The binder covers a long, mostly helical face of a mobilization protein from Eubacteriales. Leucines, methionines and aromatic rings make much of this surface greasy, while a few arginines offer positive charge. The binder, a 72-residue miniprotein, lays two helices along it.

Target sequence: MRKRNCRVEVCFTKDELSLLSKKAKKAGMSIGGFVRHSVADKEIKEAPPADIPLLLRAMRQAGYNLDQTLKRFNTTNVPDMPQFRKDLEGIRAATKMVSDAYTSDYQ

Starting binder: NRRVRRLLRIIADHPDEIESLLDRLDASGGSDTASLARLYEVGVALYDALQDLMPAVIQAAREEAEEGAANN

Structure prediction before any mutation:
């Protein structure tokens, strides 16, 4: 019984396959070995490159909201708890966008 | 990118602590001075981490562009 007994079919154009073969050869690997290595070692998600301006806008908005809540808290000594919870939701959403762009579980 | 992942870990821990503090303050009627002081402290730390995350994301994007060019 082979250790690798699962298959997937992937179709390439002639040019794509040529490029894949060239990269595998430069790495000193079989095509299959190169594909498995590339997938195993990737730390970024398979999704398209992140829309960096979108990520920055989300983080900036979340930071602004939290900053305003903290300033009011510091001035009044009374935390606006509903607003704090809303700010946390925004922060979690923004950081999830960044996490999706830069961290993943690749196989 | 390791810097971005490290900052995301730090940021993820702070909202959970803040929610715990808010829950405690709800239970105590808002009079727990230690929880109030900690809430402000953790809130400021979270804000500072968010401010550090933005330049880390910019740097990671630059490194990805350089890596992609080198692979072509």
């Amino acid at each position: 019984m082979r250790k690798r007994n699962c298959r997937v079919e992937v179709c390439f154009t002639k040019d794509e396959l040529s490029l894949l073969s060239k990269k595998a050869k430069k790495a000193g690997m079989s095509i299959g070995g190169f594909v498995r290595h590339s997938v195993a070692d990737k730390e970024i998600k398979e999704a398209p490159p992140a829309d960096i301006p979108l990520l920055l806008r989300a983080m900036r908005q979340a930071g602004y909201n939290l900053d305003q809540t903290l300033k009011r808290f510091n001035t009044t000594n009374v935390p606006d708890m509903p607003q704090f919870r809303k700010d946390l939701e925004g922060i979690r959403a923004a950081t999830k966008m960044v996490s999706d762009a830069y961290t993943s579980d690749y196989q | 990118n390791r810097r971005v992942r490290r900052l995301l870990r730090i940021i993820a821990d702070h909202p959970d602590e803040i929610e715990s503090l808010l829950d405690r303050l709800d239970a105590s009627g808002g009079s727990d001075t230690a929880s109030l002081a900690r809430l402000y402290e953790v809130g400021v730390a979270l804000y500072d981490a968010l401010q550090d995350l933005m330049p880390a994301v910019i740097q990671a994007a630059r490194e990805e562009a350089e890596e992609g060019a080198a692979n072509n």

Binder helix 1 follows the target from M81 to T103, presenting acidic side chains to the target's R85 and R92. Helix 2 covers a largely hydrophobic stretch that includes the target's M59, L66, F73 and Y102.

Every structure and every effect on binding here is computed, not measured. Each trial makes one or two replacements in the working design, meaning the best binder so far, and is judged against it.

## Trial 1: H14→Y and A69→N

I'd call H14→Y with A69→N a predicted winner for binding. Position 14 is in binder helix 1 and position 69 is near the end of helix 2. Neither holds a steady contact with the target before or after, so the contacts don't explain the gain. Both replacements enter the working design.

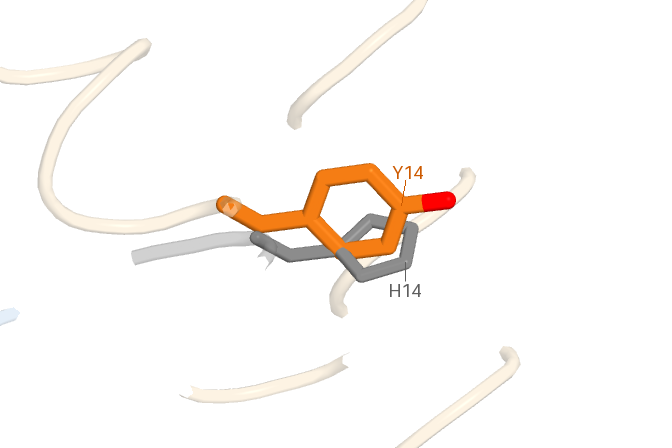
H14→Y, with the old side chain gray and the new one orange; target residues, blue in close-ups, are too distant to appear here. Dashes in these pictures mark polar contacts in a single prediction; the text follows the consensus of the predictions, so the two can differ.

## Trial 2: P15→V

Under P15→V, the predicted affinity moves upward. In helix 1, proline only grazes the target's L88 and R92, whereas valine rests against both. The fuller contact probably helps, as may restoring the backbone hydrogen bond donor that proline lacks. Valine is carried forward.

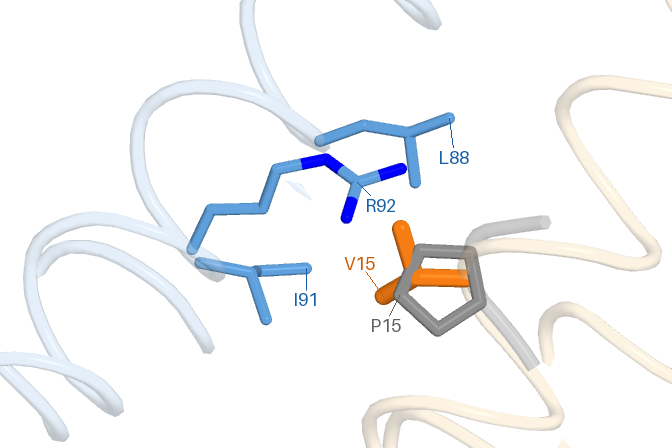
P15→V beside target L88, I91 and R92, with the old binder laid onto the new pose.

## Trial 3: D26→E

If D26→E is applied, binding is expected to stay flat. Either acid at this helix 1 position forms a salt bridge with the target's R85. The longer glutamate also reaches target M81, apparently to little benefit. The working design keeps D26.

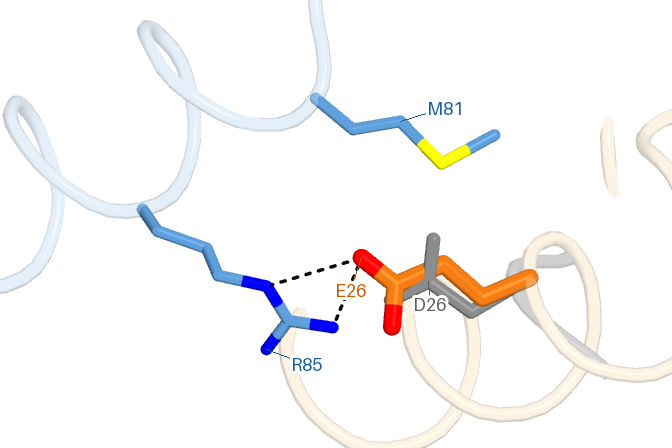
D26→E beside target M81 and R85, with the old binder laid onto the new pose.

## Trial 4: I18→K and V57→T

I'd call I18→K with V57→T a predicted loser. In helix 1, lysine keeps isoleucine's contact with target L88 and adds F84. In helix 2, threonine still sits against target M59 and Y102, but the backbone hydrogen bond to Y102 disappears. Binder L46 also parts from target L66 and I91.

Both replacements put polar groups in greasy surroundings, where shedding water is costly, so either could be responsible. Neither is kept.

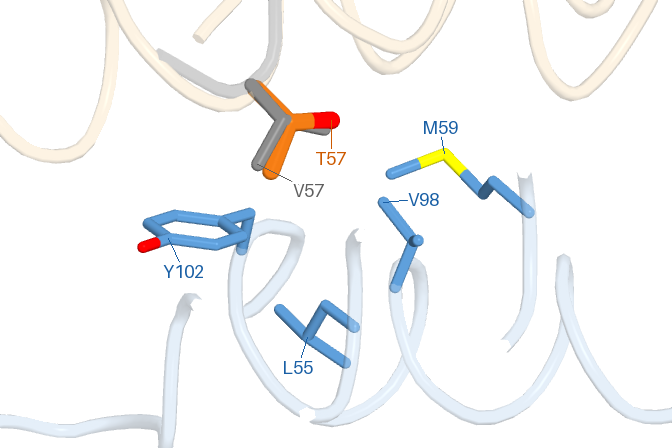
V57→T among target L55, M59, V98 and Y102, with the old binder laid onto the new pose.

## Trial 5: D16→F and E19→Q

Under D16→F and E19→Q, the modelled affinity holds about level. Both helix 1 acids originally form salt bridges with target R92. Phenylalanine finds no steady partner, while glutamine stays against target L88 and hydrogen bonds to R92. Charge pairing with this arginine seems dispensable, but the working design is unchanged.

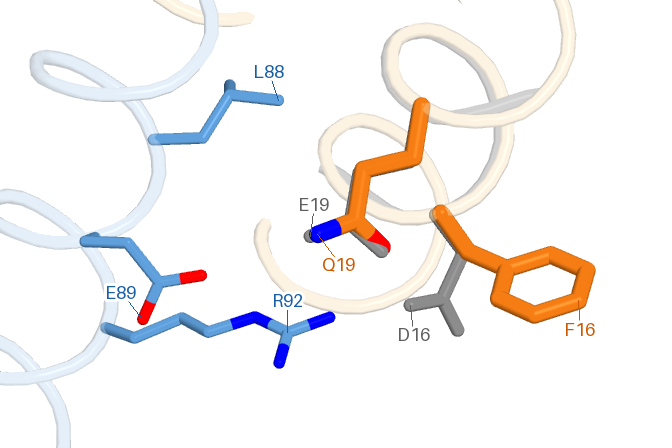
D16→F and E19→Q near target L88, E89 and R92.

## Trial 6: L36→F and E64→Q

If L36→F and E64→Q are made in helix 2, predicted binding stays flat. Phenylalanine retains leucine's contacts with target F73 and P79 and extends to N77. Glutamine, like the glutamate before it, merely brushes target Y102. There seems to be room for a ring at position 36 but no clear reward, and the pair is set aside.

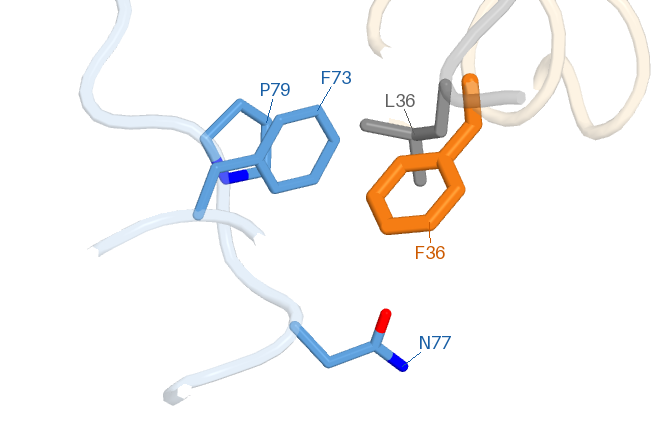
L36→F with target F73, N77 and P79.

## Trial 7: G43→V and L53→K

I'd call G43→V with L53→K a predicted loser by a wide margin. Both lie in helix 2. Glycine hardly meets target L66 and L70, while valine presses against them and F84. Lysine gives up leucine's hold on target M59 and V98 and finds no steady substitute.

Other contacts shift too: binder L39 loses target F84, and binder M54 loses target L56 and R60, although binder L50 and I58 gain partners. Valine may wedge a close fit apart, lysine may be unwelcome on a hydrophobic patch, or both. The pair is dropped.

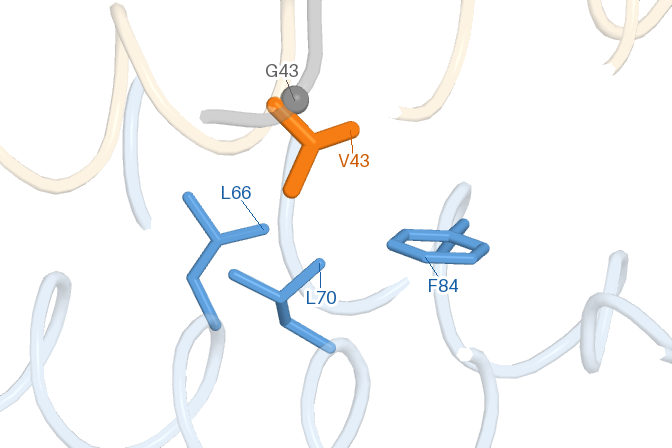
G43→V with target L66, L70 and F84.

## Trial 8: D26→W and L36→V

Under D26→W and L36→V, the computed affinity hardly moves. Tryptophan forfeits the salt bridge to target R85 and only skims M81. Valine keeps target F73 but falls short of P79. Elsewhere, binder I18 gains target F84, and binder D16 loses its bridge to R92. The lost contacts appear expendable or offset, and neither replacement is adopted.

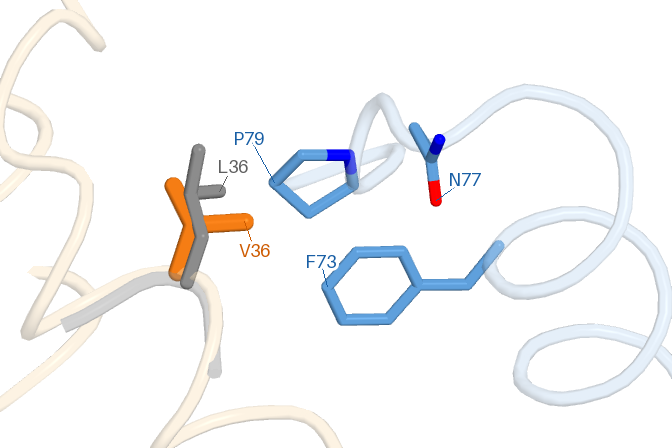
L36→V with target F73, N77 and P79.

## Trial 9: N1→S and E64→L

If N1→S and E64→L are applied, binding is predicted to go up. At the binder's N-terminus, serine brushes target Y102 just as asparagine does. Late in helix 2, leucine trades glutamate's faint touch on Y102 for a firmer one on P48, in a target loop. That nonpolar contact is a plausible contributor, but this trial can't separate the replacements. Both join the working design.

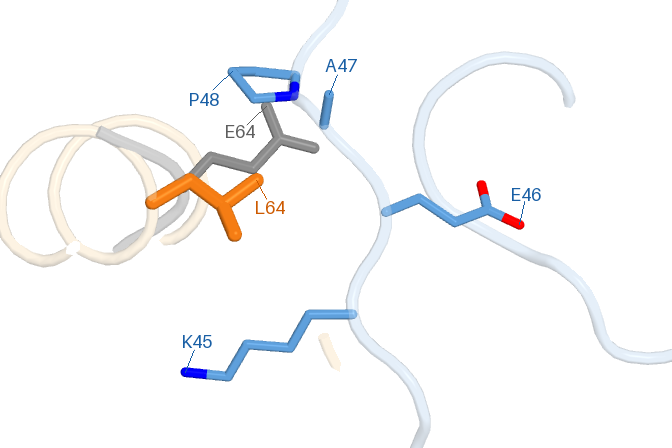
E64→L beside target K45, E46, A47 and P48, with the old binder laid onto the new pose.

## Trial 10: L39→V

I'd call L39→V neutral for predicted binding. This helix 2 leucine nestles against target F73, P79 and F84, and the shorter valine keeps only the aromatic partners. Binder I18 gains target F84, while binder L64 slips off P48. A smaller hydrophobe seems sufficient here, though L39 stays.

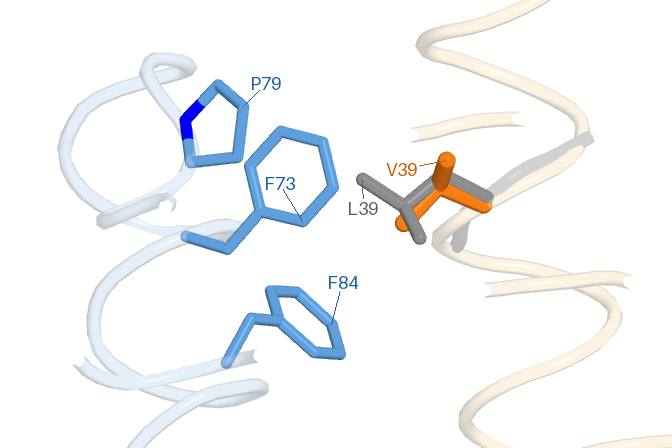
L39→V among target F73, P79 and F84.

## Trial 11: L22→G and N71→Q

Under L22→G and N71→Q, the expected affinity stays about where it is. Leucine in helix 1 lies against target M81, F84 and R85, while glycine scarcely reaches M81 and R85. Position 71, in the binder's tail, has no steady contact either way.

Binder E19 gains a bridge to target R85 and binder A61 meets Y102, while binder D16 and L25 lose R92 and M81, respectively. The gains may compensate for removing such a well-connected side chain. Neither replacement is retained.

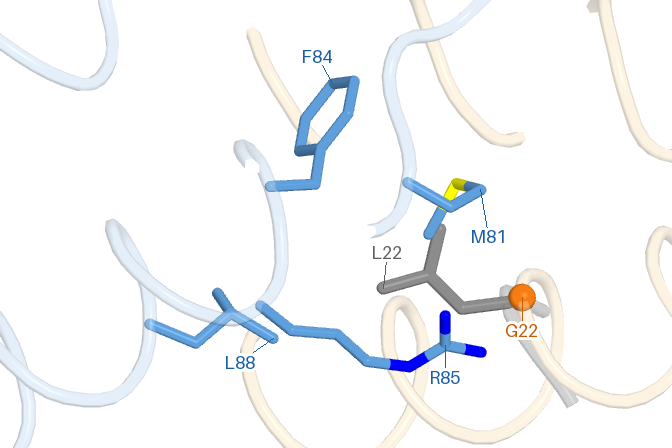
L22→G with target M81, F84, R85 and L88.

## Trial 12: I18→A and L64→E

If I18→A and L64→E are applied, modelled binding stays flat. Alanine still reaches target L88, while glutamate leaves P48 for a light touch on Y102. Binder D26 gains target M81, binder E19 loses L88, and binder L46 loses L66 and I91.

Those same L46 contacts vanish in trial 4, so their loss alone probably doesn't explain that decline. The result also casts doubt on L64 as the sole source of trial 9's gain. The working design stands.

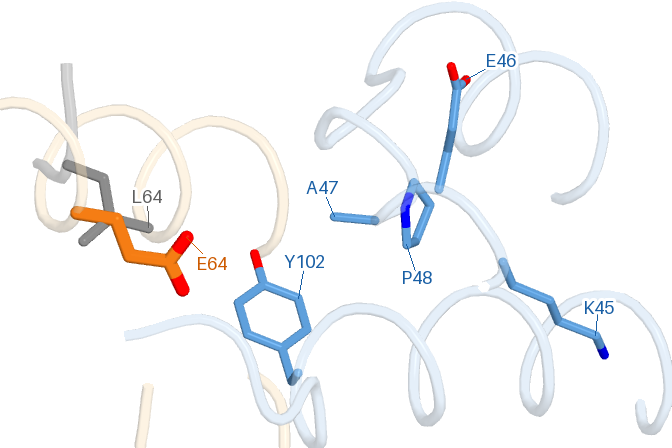
L64→E near target K45, E46, A47, P48 and Y102.

## Trial 13: L22→V and L50→P

I'd call L22→V with L50→P a heavy loser for predicted binding. Valine keeps target M81 and R85 but loses F84. In the middle of helix 2, proline abandons leucine's contact with target I91 and only grazes M59. Binder E19, Y40 and V57 also lose target L88, L70 and M59, respectively.

Since position 22 tolerates even glycine in trial 11, the likelier cause is proline distorting the helix. Both replacements are discarded.

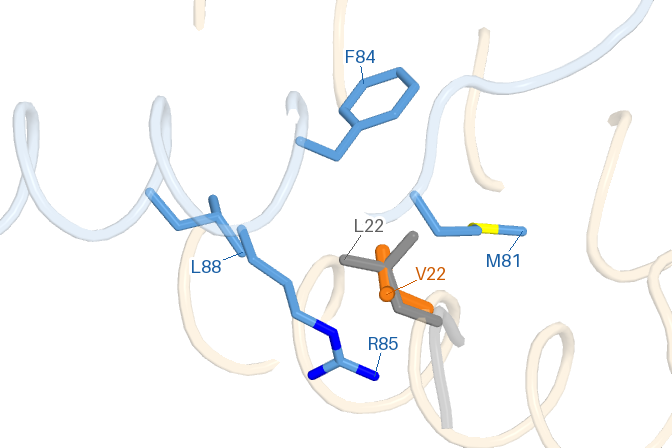
L22→V with target M81, F84, R85 and L88.

## Trial 14: E19→L and E67→Q

Under E19→L and E67→Q, the predicted affinity is essentially unmoved. Leucine preserves helix 1's contact with target L88 without the bridge to R92. Near the end of helix 2, glutamine loses a glancing contact with target K45. As in trial 5, the charge at position 19 looks optional. Neither replacement is kept.

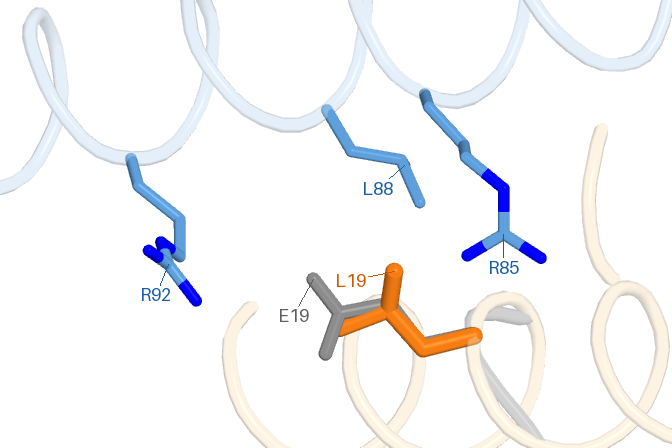
E19→L with target R85, L88 and R92.

## Trial 15: L64→E and A70→E

If L64→E and A70→E are made, binding is expected to stay level. Glutamate at 64 again exchanges target P48 for a brush with Y102, and position 70, at the end of helix 2, has no steady partner in either form. Binder V57 loses target V98. Once more the P48 contact seems nonessential, and the working design is unchanged.

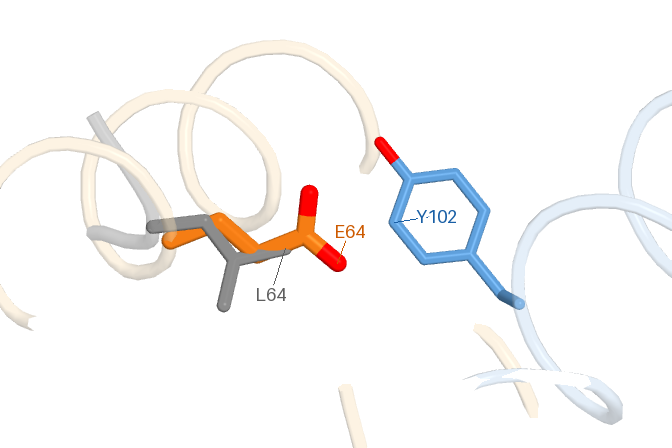
L64→E near target Y102, with the old binder laid onto the new pose.

## Trial 16: L36→V and N71→Q

I'd call L36→V with N71→Q neutral in the predictions. As in trial 8, valine holds target F73 and releases P79, while binder I18 picks up F84. Tail position 71 still has no steady contact. Position 36 appears to accept hydrophobes of several sizes, and the pair is not carried forward.

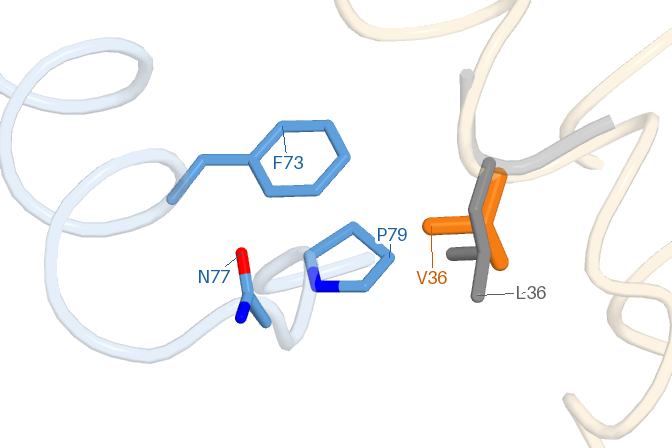
L36→V beside target F73, N77 and P79.

## What this target wants

The best design carries N1→S, H14→Y, P15→V, E64→L and A69→N. Its predicted binding is far better than the starting binder's, and its interface is modelled with confidence.

Final binder: SRRVRRLLRIIADYVDEIESLLDRLDASGGSDTASLARLYEVGVALYDALQDLMPAVIQAARELAEEGNANN

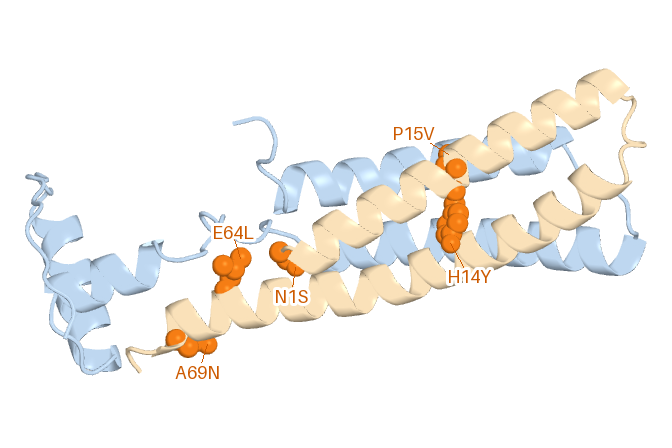
The whole complex, with the target pale blue, the binder pale orange and side chains that differ from the start as orange spheres.

The predictions favor a continuous hydrophobic face on two intact helices. On binder helix 1, L8 and I11 cover the area around target T95, though neither is tested, and V15 and I18 meet target L88. Valine in place of proline at 15 is the only gain traced to a single replacement. On helix 2, L50, L53 and V57 supply nonpolar side chains for target I91, M59, V98 and Y102, while tiny G43 sits opposite L66 and L70.

There is latitude elsewhere. Binder positions 18, 22, 36 and 39 accept smaller nonpolar residues, and position 64 takes leucine or glutamate. The binder's acids at 16, 19 and 26 complement target R92 and R85, but none looks individually essential.

The predictions argue against proline in the middle of helix 2, added bulk at 43, and charged or polar groups at 18, 53 and 57. Each of those warnings is inferred from paired replacements, but together they favor keeping the center of the binding face helical, close-fitting and greasy.